The target was a bacterial YcgN family cysteine cluster protein.

Target sequence: MSRQQWESLCDGCGRCCLQKFHNGKTGKVTYTWVSCYLLDTQQCRCSDYENRTIRVPGCLVLTPSQIPRLRWLPRTCAYRRLSEGKGLESWHPLVSGDPQSVHRAGISVRGKAISEEYVHPEDVDFYAIGYRI

Starting minibinder sequence: QAFEIEPYGGVRYLQVFDRENGMWLYVRVEDLTEEEIEYLENSDLTEEEVIEYLYEAGVEEILMSPHPRRNQ

This is the structural model for those sequences.
Amino acid sequence: MSRQQWESLCDGCGRCCLQKFHNGKTGKVTYTWVSCYLLDTQQCRCSDYENRTIRVPGCLVLTPSQIPRLRWLPRTCAYRRLSEGKGLESWHPLVSGDPQSVHRAGISVRGKAISEEYVHPEDVDFYAIGYRI
Amino acid sequence: QAFEIEPYGGVRYLQVFDRENGMWLYVRVEDLTEEEIEYLENSDLTEEEVIEYLYEAGVEEILMSPHPRRNQ
Repeated sequence: MSRQQWESLCDGCGRCCLQKFHNGKTGKVTYTWVSCYLLDTQQCRCSDYENRTIRVPGCLVLTPSQIPRLRWLPRTCAYRRLSEGKGLESWHPLVSGDPQSVHRAGISVRGKAISEEYVHPEDVDFYAIGYRI
Repeated sequence: QAFEIEPYGGVRYLQVFDRENGMWLYVRVEDLTEEEIEYLENSDLTEEEVIEYLYEAGVEEILMSPHPRRNQ
């Protein structure tokens, strides 16, 4: 698989840009609506994709070898689904032919996320998502 | 040392980068015992060893973020 093909697997959902809690006793991961400050929450895209790893050192460039270790990836993420032997969802841009389908299907964080710039660290748990994503 | 303790909005957080997961981890200092903090500060641990210690200690609330946040 070429690098370009690999990168096209990203559906643009923005879920991986969300802050999350990990419970060290249970291993449970709980997502929040609080996003990386680089995410344009209205367009649901990184405002500086080319420099994201420089500006946000924790912003990974995903590789196939990493995917099995990244158990926090959202359940809808194409990288996770393919590593589990599953196919792409019908709303995935590579299936639908339309990059907006992830938003119309209600999968993306567009219009739902709030930038971490506006949220005090003590308040992040107030934004916890009450269902598994 | 492999971690930092920094205030965010008047609350002190231990922060450490998890290179394998590409995420910064934040733990409120108040969620750690004085013994745990002393051990971490005096043991000259690597990033990986700090992270392993936090999980072995069973910290229930670890905030994961792709970005280090400082008080702004």

All structures here were computed rather than measured, and every verdict on binding is a prediction drawn from scoring a modeled interface.

## V59→I

The change V59→I, in a binder loop, was predicted to boost binding. Both valine and isoleucine made a backbone-to-backbone hydrogen bond with target G24, while nearby binder I62 stopped packing against target H22. Isoleucine adds one carbon to a similarly branched side chain, but the contacts did not explain the gain. This variant became the template, the design on which further changes were made and judged.

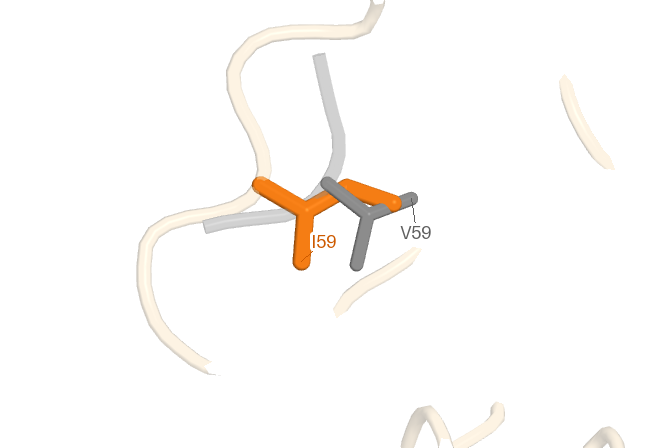
V59→I is shown with the old side chain gray and the new one orange; target residues, blue in close-ups, are too distant to appear here. Only one of the repeated predictions is pictured each time, with dashes for its possible hydrogen bonds; the text goes by what most predictions agree on, which may be fewer bonds.

## Y55→I

Y55→I, in the binder's second helix, ranked lower than the template. Tyrosine had rested against target H22, whereas isoleucine only grazed H22 and G24. Binder E60 and I62 picked up packing with target N23 and H22, respectively, but this apparently did not make up for losing the reach and flat face of the aromatic ring.

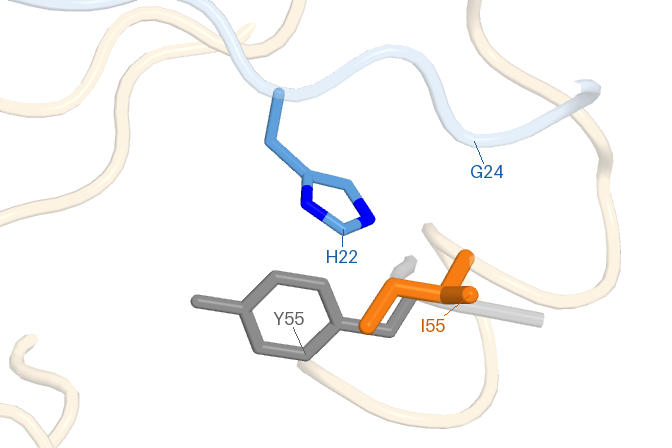
Y55→I is shown beside target H22 and G24.

## N21→V

The loop change N21→V gave a poorer predicted binder. Asparagine had packed against target W72 and hydrogen-bonded to it through the backbone. Valine kept both interactions and added contact with target L70, while binder R69 settled against target P121. These extra contacts left the decline unexplained, though a β-branched residue may suit this loop less well than asparagine, which readily adopts turn conformations.

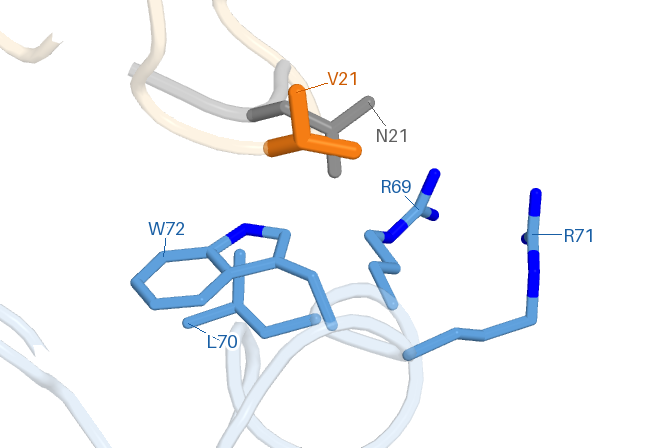
N21→V appears with target R69, L70, R71 and W72.

## M64→Y

M64→Y, on the binder's fourth strand, was far inferior by the score. Methionine had paired its backbone with target K20 and laid its side chain against K20 and W72. With tyrosine, the binder could not be placed reliably, so there were no new contacts to interpret. A rigid ring may not fit a space that flexible methionine can bend into.

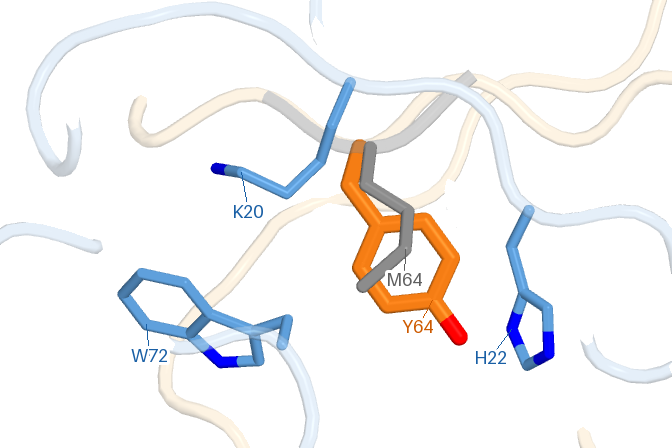
M64→Y is drawn with target K20, H22 and W72.

## I62→V

Also on the fourth strand, I62→V was predicted to diminish binding sharply. The backbone hydrogen bond to target H22 survived, but its surroundings shifted. Target G24 switched its backbone partner from binder I59 to E60, and E60 stopped packing against target K25. Binder Y55 traded its packing on target H22 for a hydrogen bond and came to lie against G24. The missing methyl group may have helped hold this part of the binder in position.

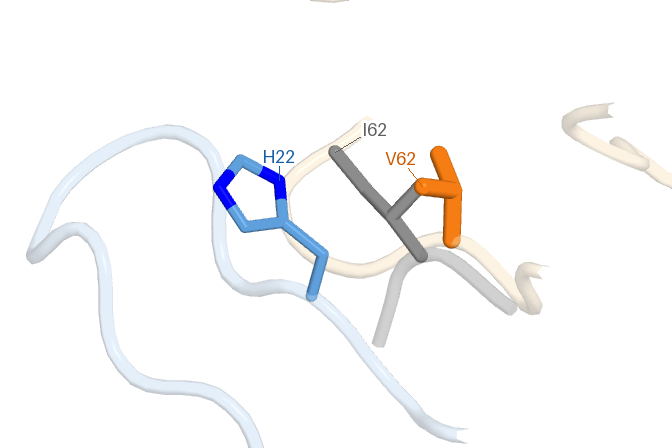
I62→V is shown next to target H22.

## R69→N

R69→N, in the binder's C-terminal loop, left predicted binding about the same. Arginine had only brushed target Q19, V119 and P121, and asparagine made similarly faint contact with Q19 and E116. Neither side chain appeared to contribute much, and the template kept arginine.

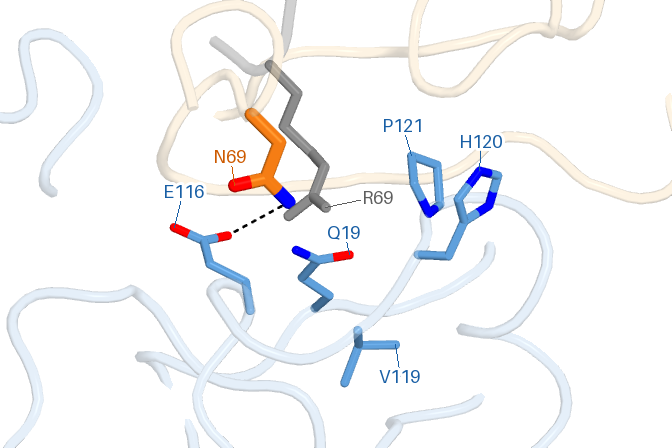
Binder R69→N appears with target Q19, E116, V119, H120 and P121.

## L63→V

The variant carrying L63→V on the fourth strand ranked lower. Valine packed against target F21, as leucine had, and binder P66 gained a backbone hydrogen bond with target C59. The shorter side chain plausibly covered the phenylalanine ring less effectively, even though the contact persisted.

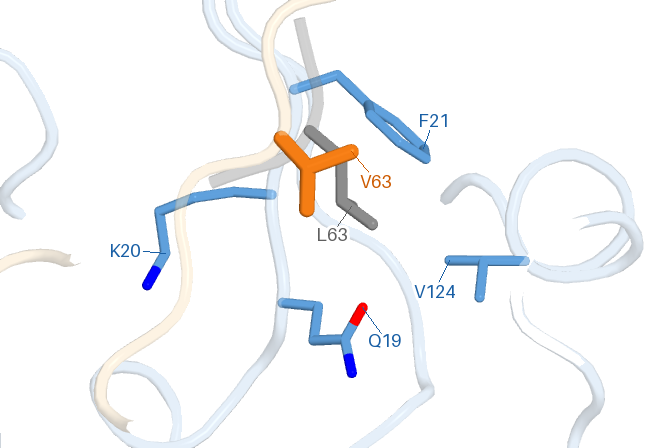
L63→V is shown among target Q19, K20, F21 and V124.

## L63→Y

At the same position, L63→Y made a much poorer predicted binder. Leucine had sat against target F21, but the tyrosine variant yielded no trustworthy model of the complex. Together with the valine result, this suggested a site with specific shape requirements, met by neither a smaller side chain nor a bulky ring.

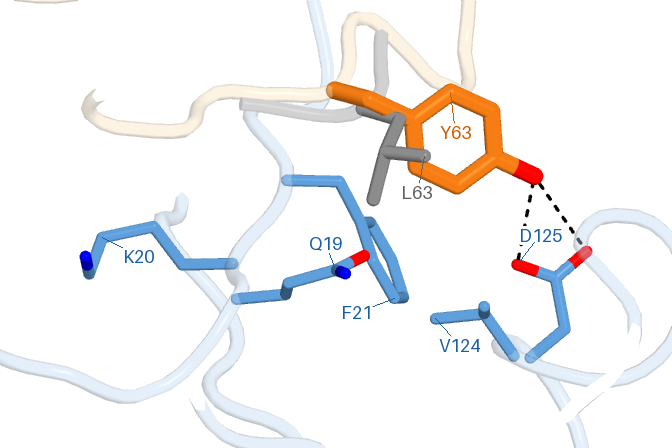
L63→Y is drawn with target Q19, K20, F21, V124 and D125.

## M23→D

M23→D, on the binder's third strand, was inferior to the template by the score. Methionine had packed against target K20 and W72, and aspartate replaced those contacts with a salt bridge to K20. Binder R69 also gained contact with target P121. Lysine offers a long hydrocarbon stem as well as a charge, and covering that stem and the neighboring tryptophan was probably worth more than the ion pair.

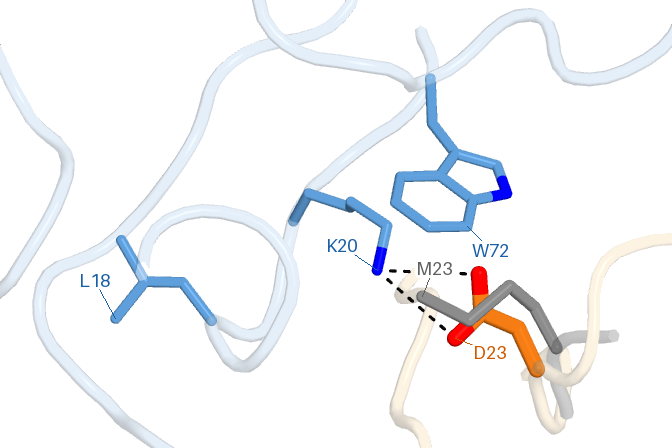
M23→D appears beside target L18, K20 and W72.

## P66→Q

With P66→Q, in the loop after the fourth strand, the variant ranked about level with the template. Proline had lain at the fringe of target V56, G58 and C59. Glutamine packed against G58 and formed a backbone hydrogen bond with it. Greater loop flexibility may have offset those contacts, and the change was not carried forward.

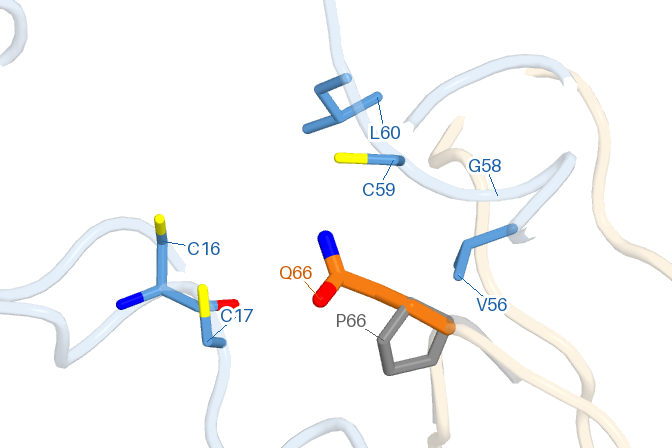
P66→Q is shown near target C16, C17, V56, G58, C59 and L60.

## R28→A

R28→A, on the third strand, was predicted to diminish binding. Arginine had formed a salt bridge with target E122, while alanine had no lasting contact with the target. Binder I62 regained its packing against target H22. The positive charge likely mattered because it complemented an acidic part of the target surface.

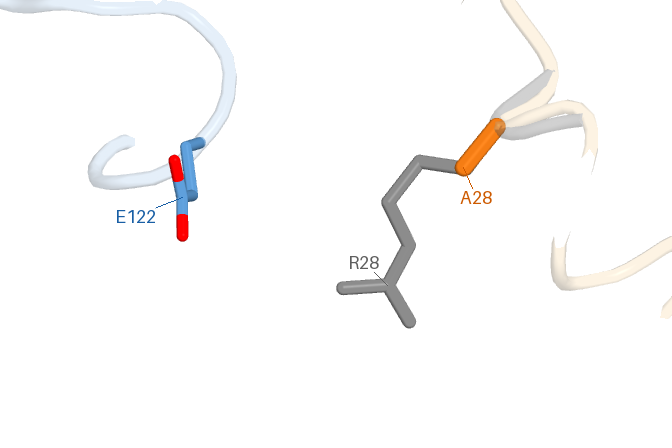
R28→A is drawn with target E122.

## L63→I

L63→I, on the fourth strand, ranked far lower. Both isomers packed against target F21, so the contacts alone did not account for the drop. Isoleucine has the same size as leucine but branches closer to the backbone. With valine and tyrosine also disfavored, the simplest inference was that leucine's particular shape mattered.

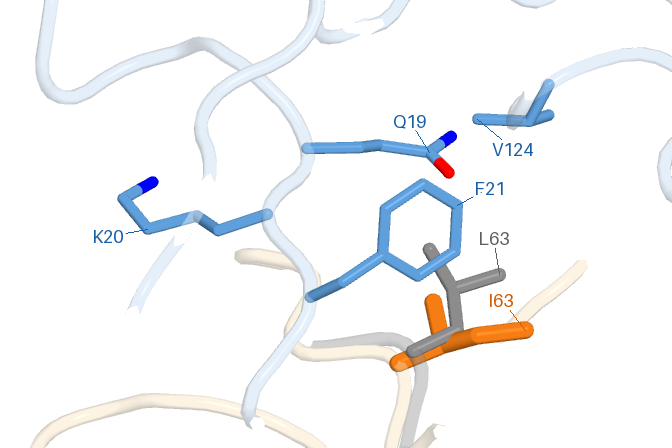
L63→I appears among target Q19, K20, F21 and V124.

## I62→K

The neighboring strand change I62→K was greatly inferior by the score. Isoleucine had paired its backbone with target H22, whereas the lysine variant had no dependable docked arrangement. Lysine can make the same backbone bond in principle. As with valine, the result suggested that the isoleucine side chain supported the local structure needed for pairing.

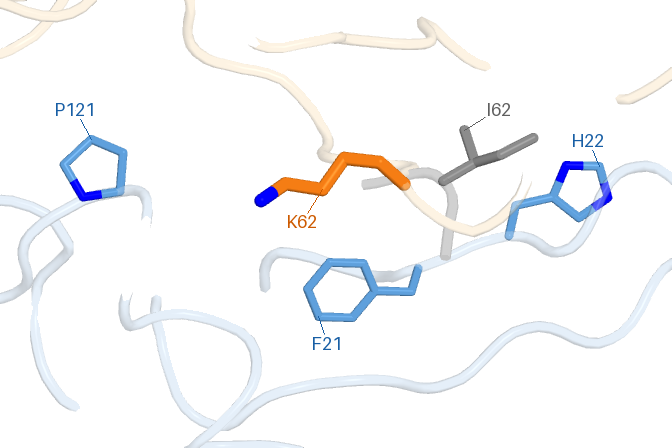
I62→K is shown with target F21, H22 and P121.

## G9→K

G9→K, in the loop between the first two strands, produced a poorer predicted binder. Glycine had scarcely reached target H120. Lysine hydrogen-bonded to the backbones of target E116, E117 and V119, bonded to H120 through its own backbone, and packed against H120 and P121. Binder P66 also gained a backbone bond to target C59.

The added contacts did not explain the outcome. The turn may have relied on glycine's conformational freedom, or pinning down a lysine and stripping away its water may have cost more than the bonds returned.

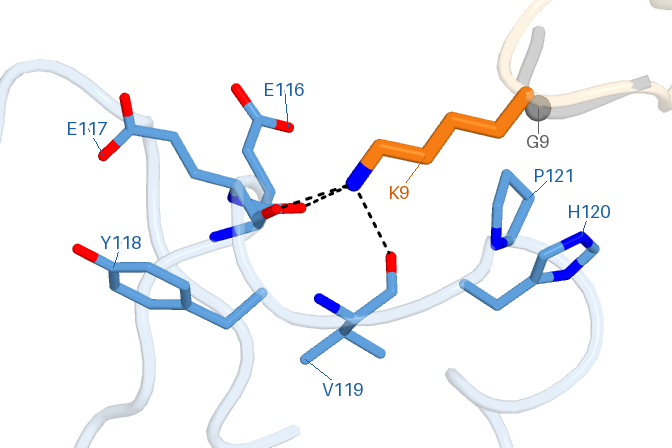
G9→K is shown with the old binder overlaid on the new pose, alongside target E116 through P121.

## Y55→Q

In the second helix, Y55→Q ranked lower than the template. Tyrosine's packing against target H22 gave way to a glancing contact between glutamine and target G24, although binder I62 again packed against H22. Neither nonpolar isoleucine nor polar glutamine had matched tyrosine, which pointed to the value of its ring against the histidine.

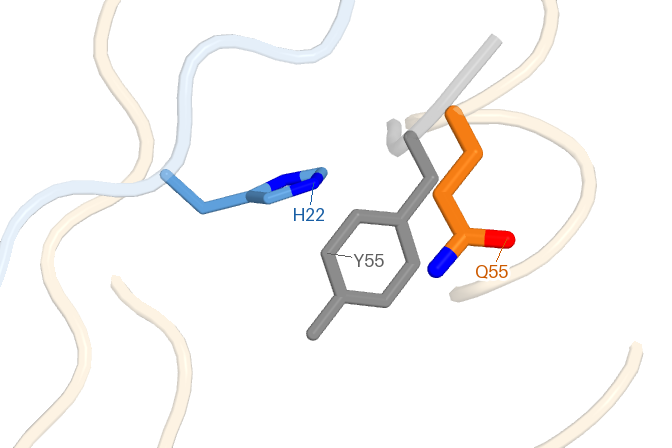
Y55→Q appears next to target H22.

## H67→S

H67→S, in the C-terminal loop, was superior by the score. Histidine had packed against target Y37 and E116. Serine kept the Y37 contact, added one with target V56 and hydrogen-bonded to E116, while binder R69 gained packing against target P121. The small side chain probably let the loop settle closer while offering the glutamate a hydroxyl partner. This change joined the template.

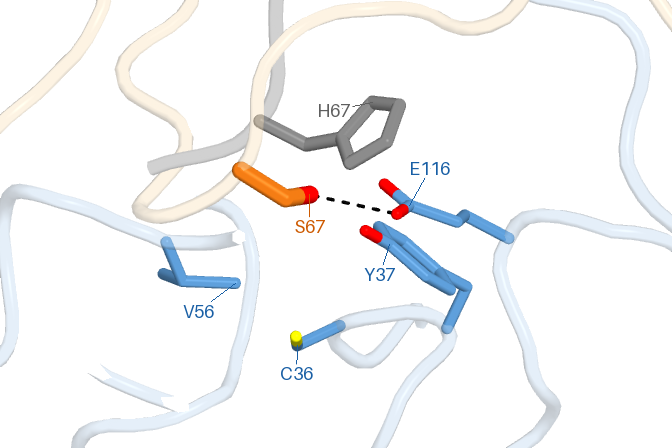
H67→S is drawn with target C36, Y37, V56 and E116.

The best design overall carried V59→I/H67→S and was a far better predicted binder than the starting design.

Final sequence: QAFEIEPYGGVRYLQVFDRENGMWLYVRVEDLTEEEIEYLENSDLTEEEVIEYLYEAGIEEILMSPSPRRNQ

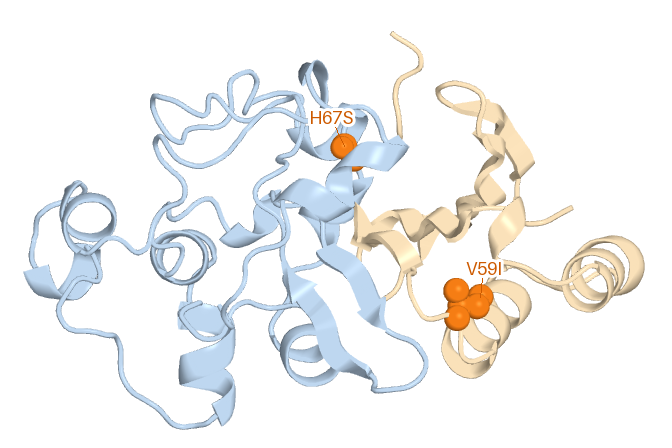
The final complex is shown with the target pale blue, the binder pale orange and the V59→I/H67→S side chains as orange spheres.

For this target, the predictions favored a binder whose backbone paired with target K20, H22 and G24, here through binder positions 64, 62 and 59. The side chains along that stretch mattered too: isoleucine was preferred at 59 and 62, leucine at 63 against target F21, and flexible methionine at 64 against target K20 and W72. Around it, they favored nonpolar binder M23 over the same lysine and tryptophan, aromatic Y55 against target H22, positive R28 opposite target E122, and a small hydrogen-bonding residue at 67 beside target Y37 and E116.

The predictions argued most strongly against altering size, branching or charge at binder positions 62 to 64. They also disfavored trading the packing of binder M23 for a salt bridge, and replacing binder loop residues G9 and N21, even with side chains that made more contacts.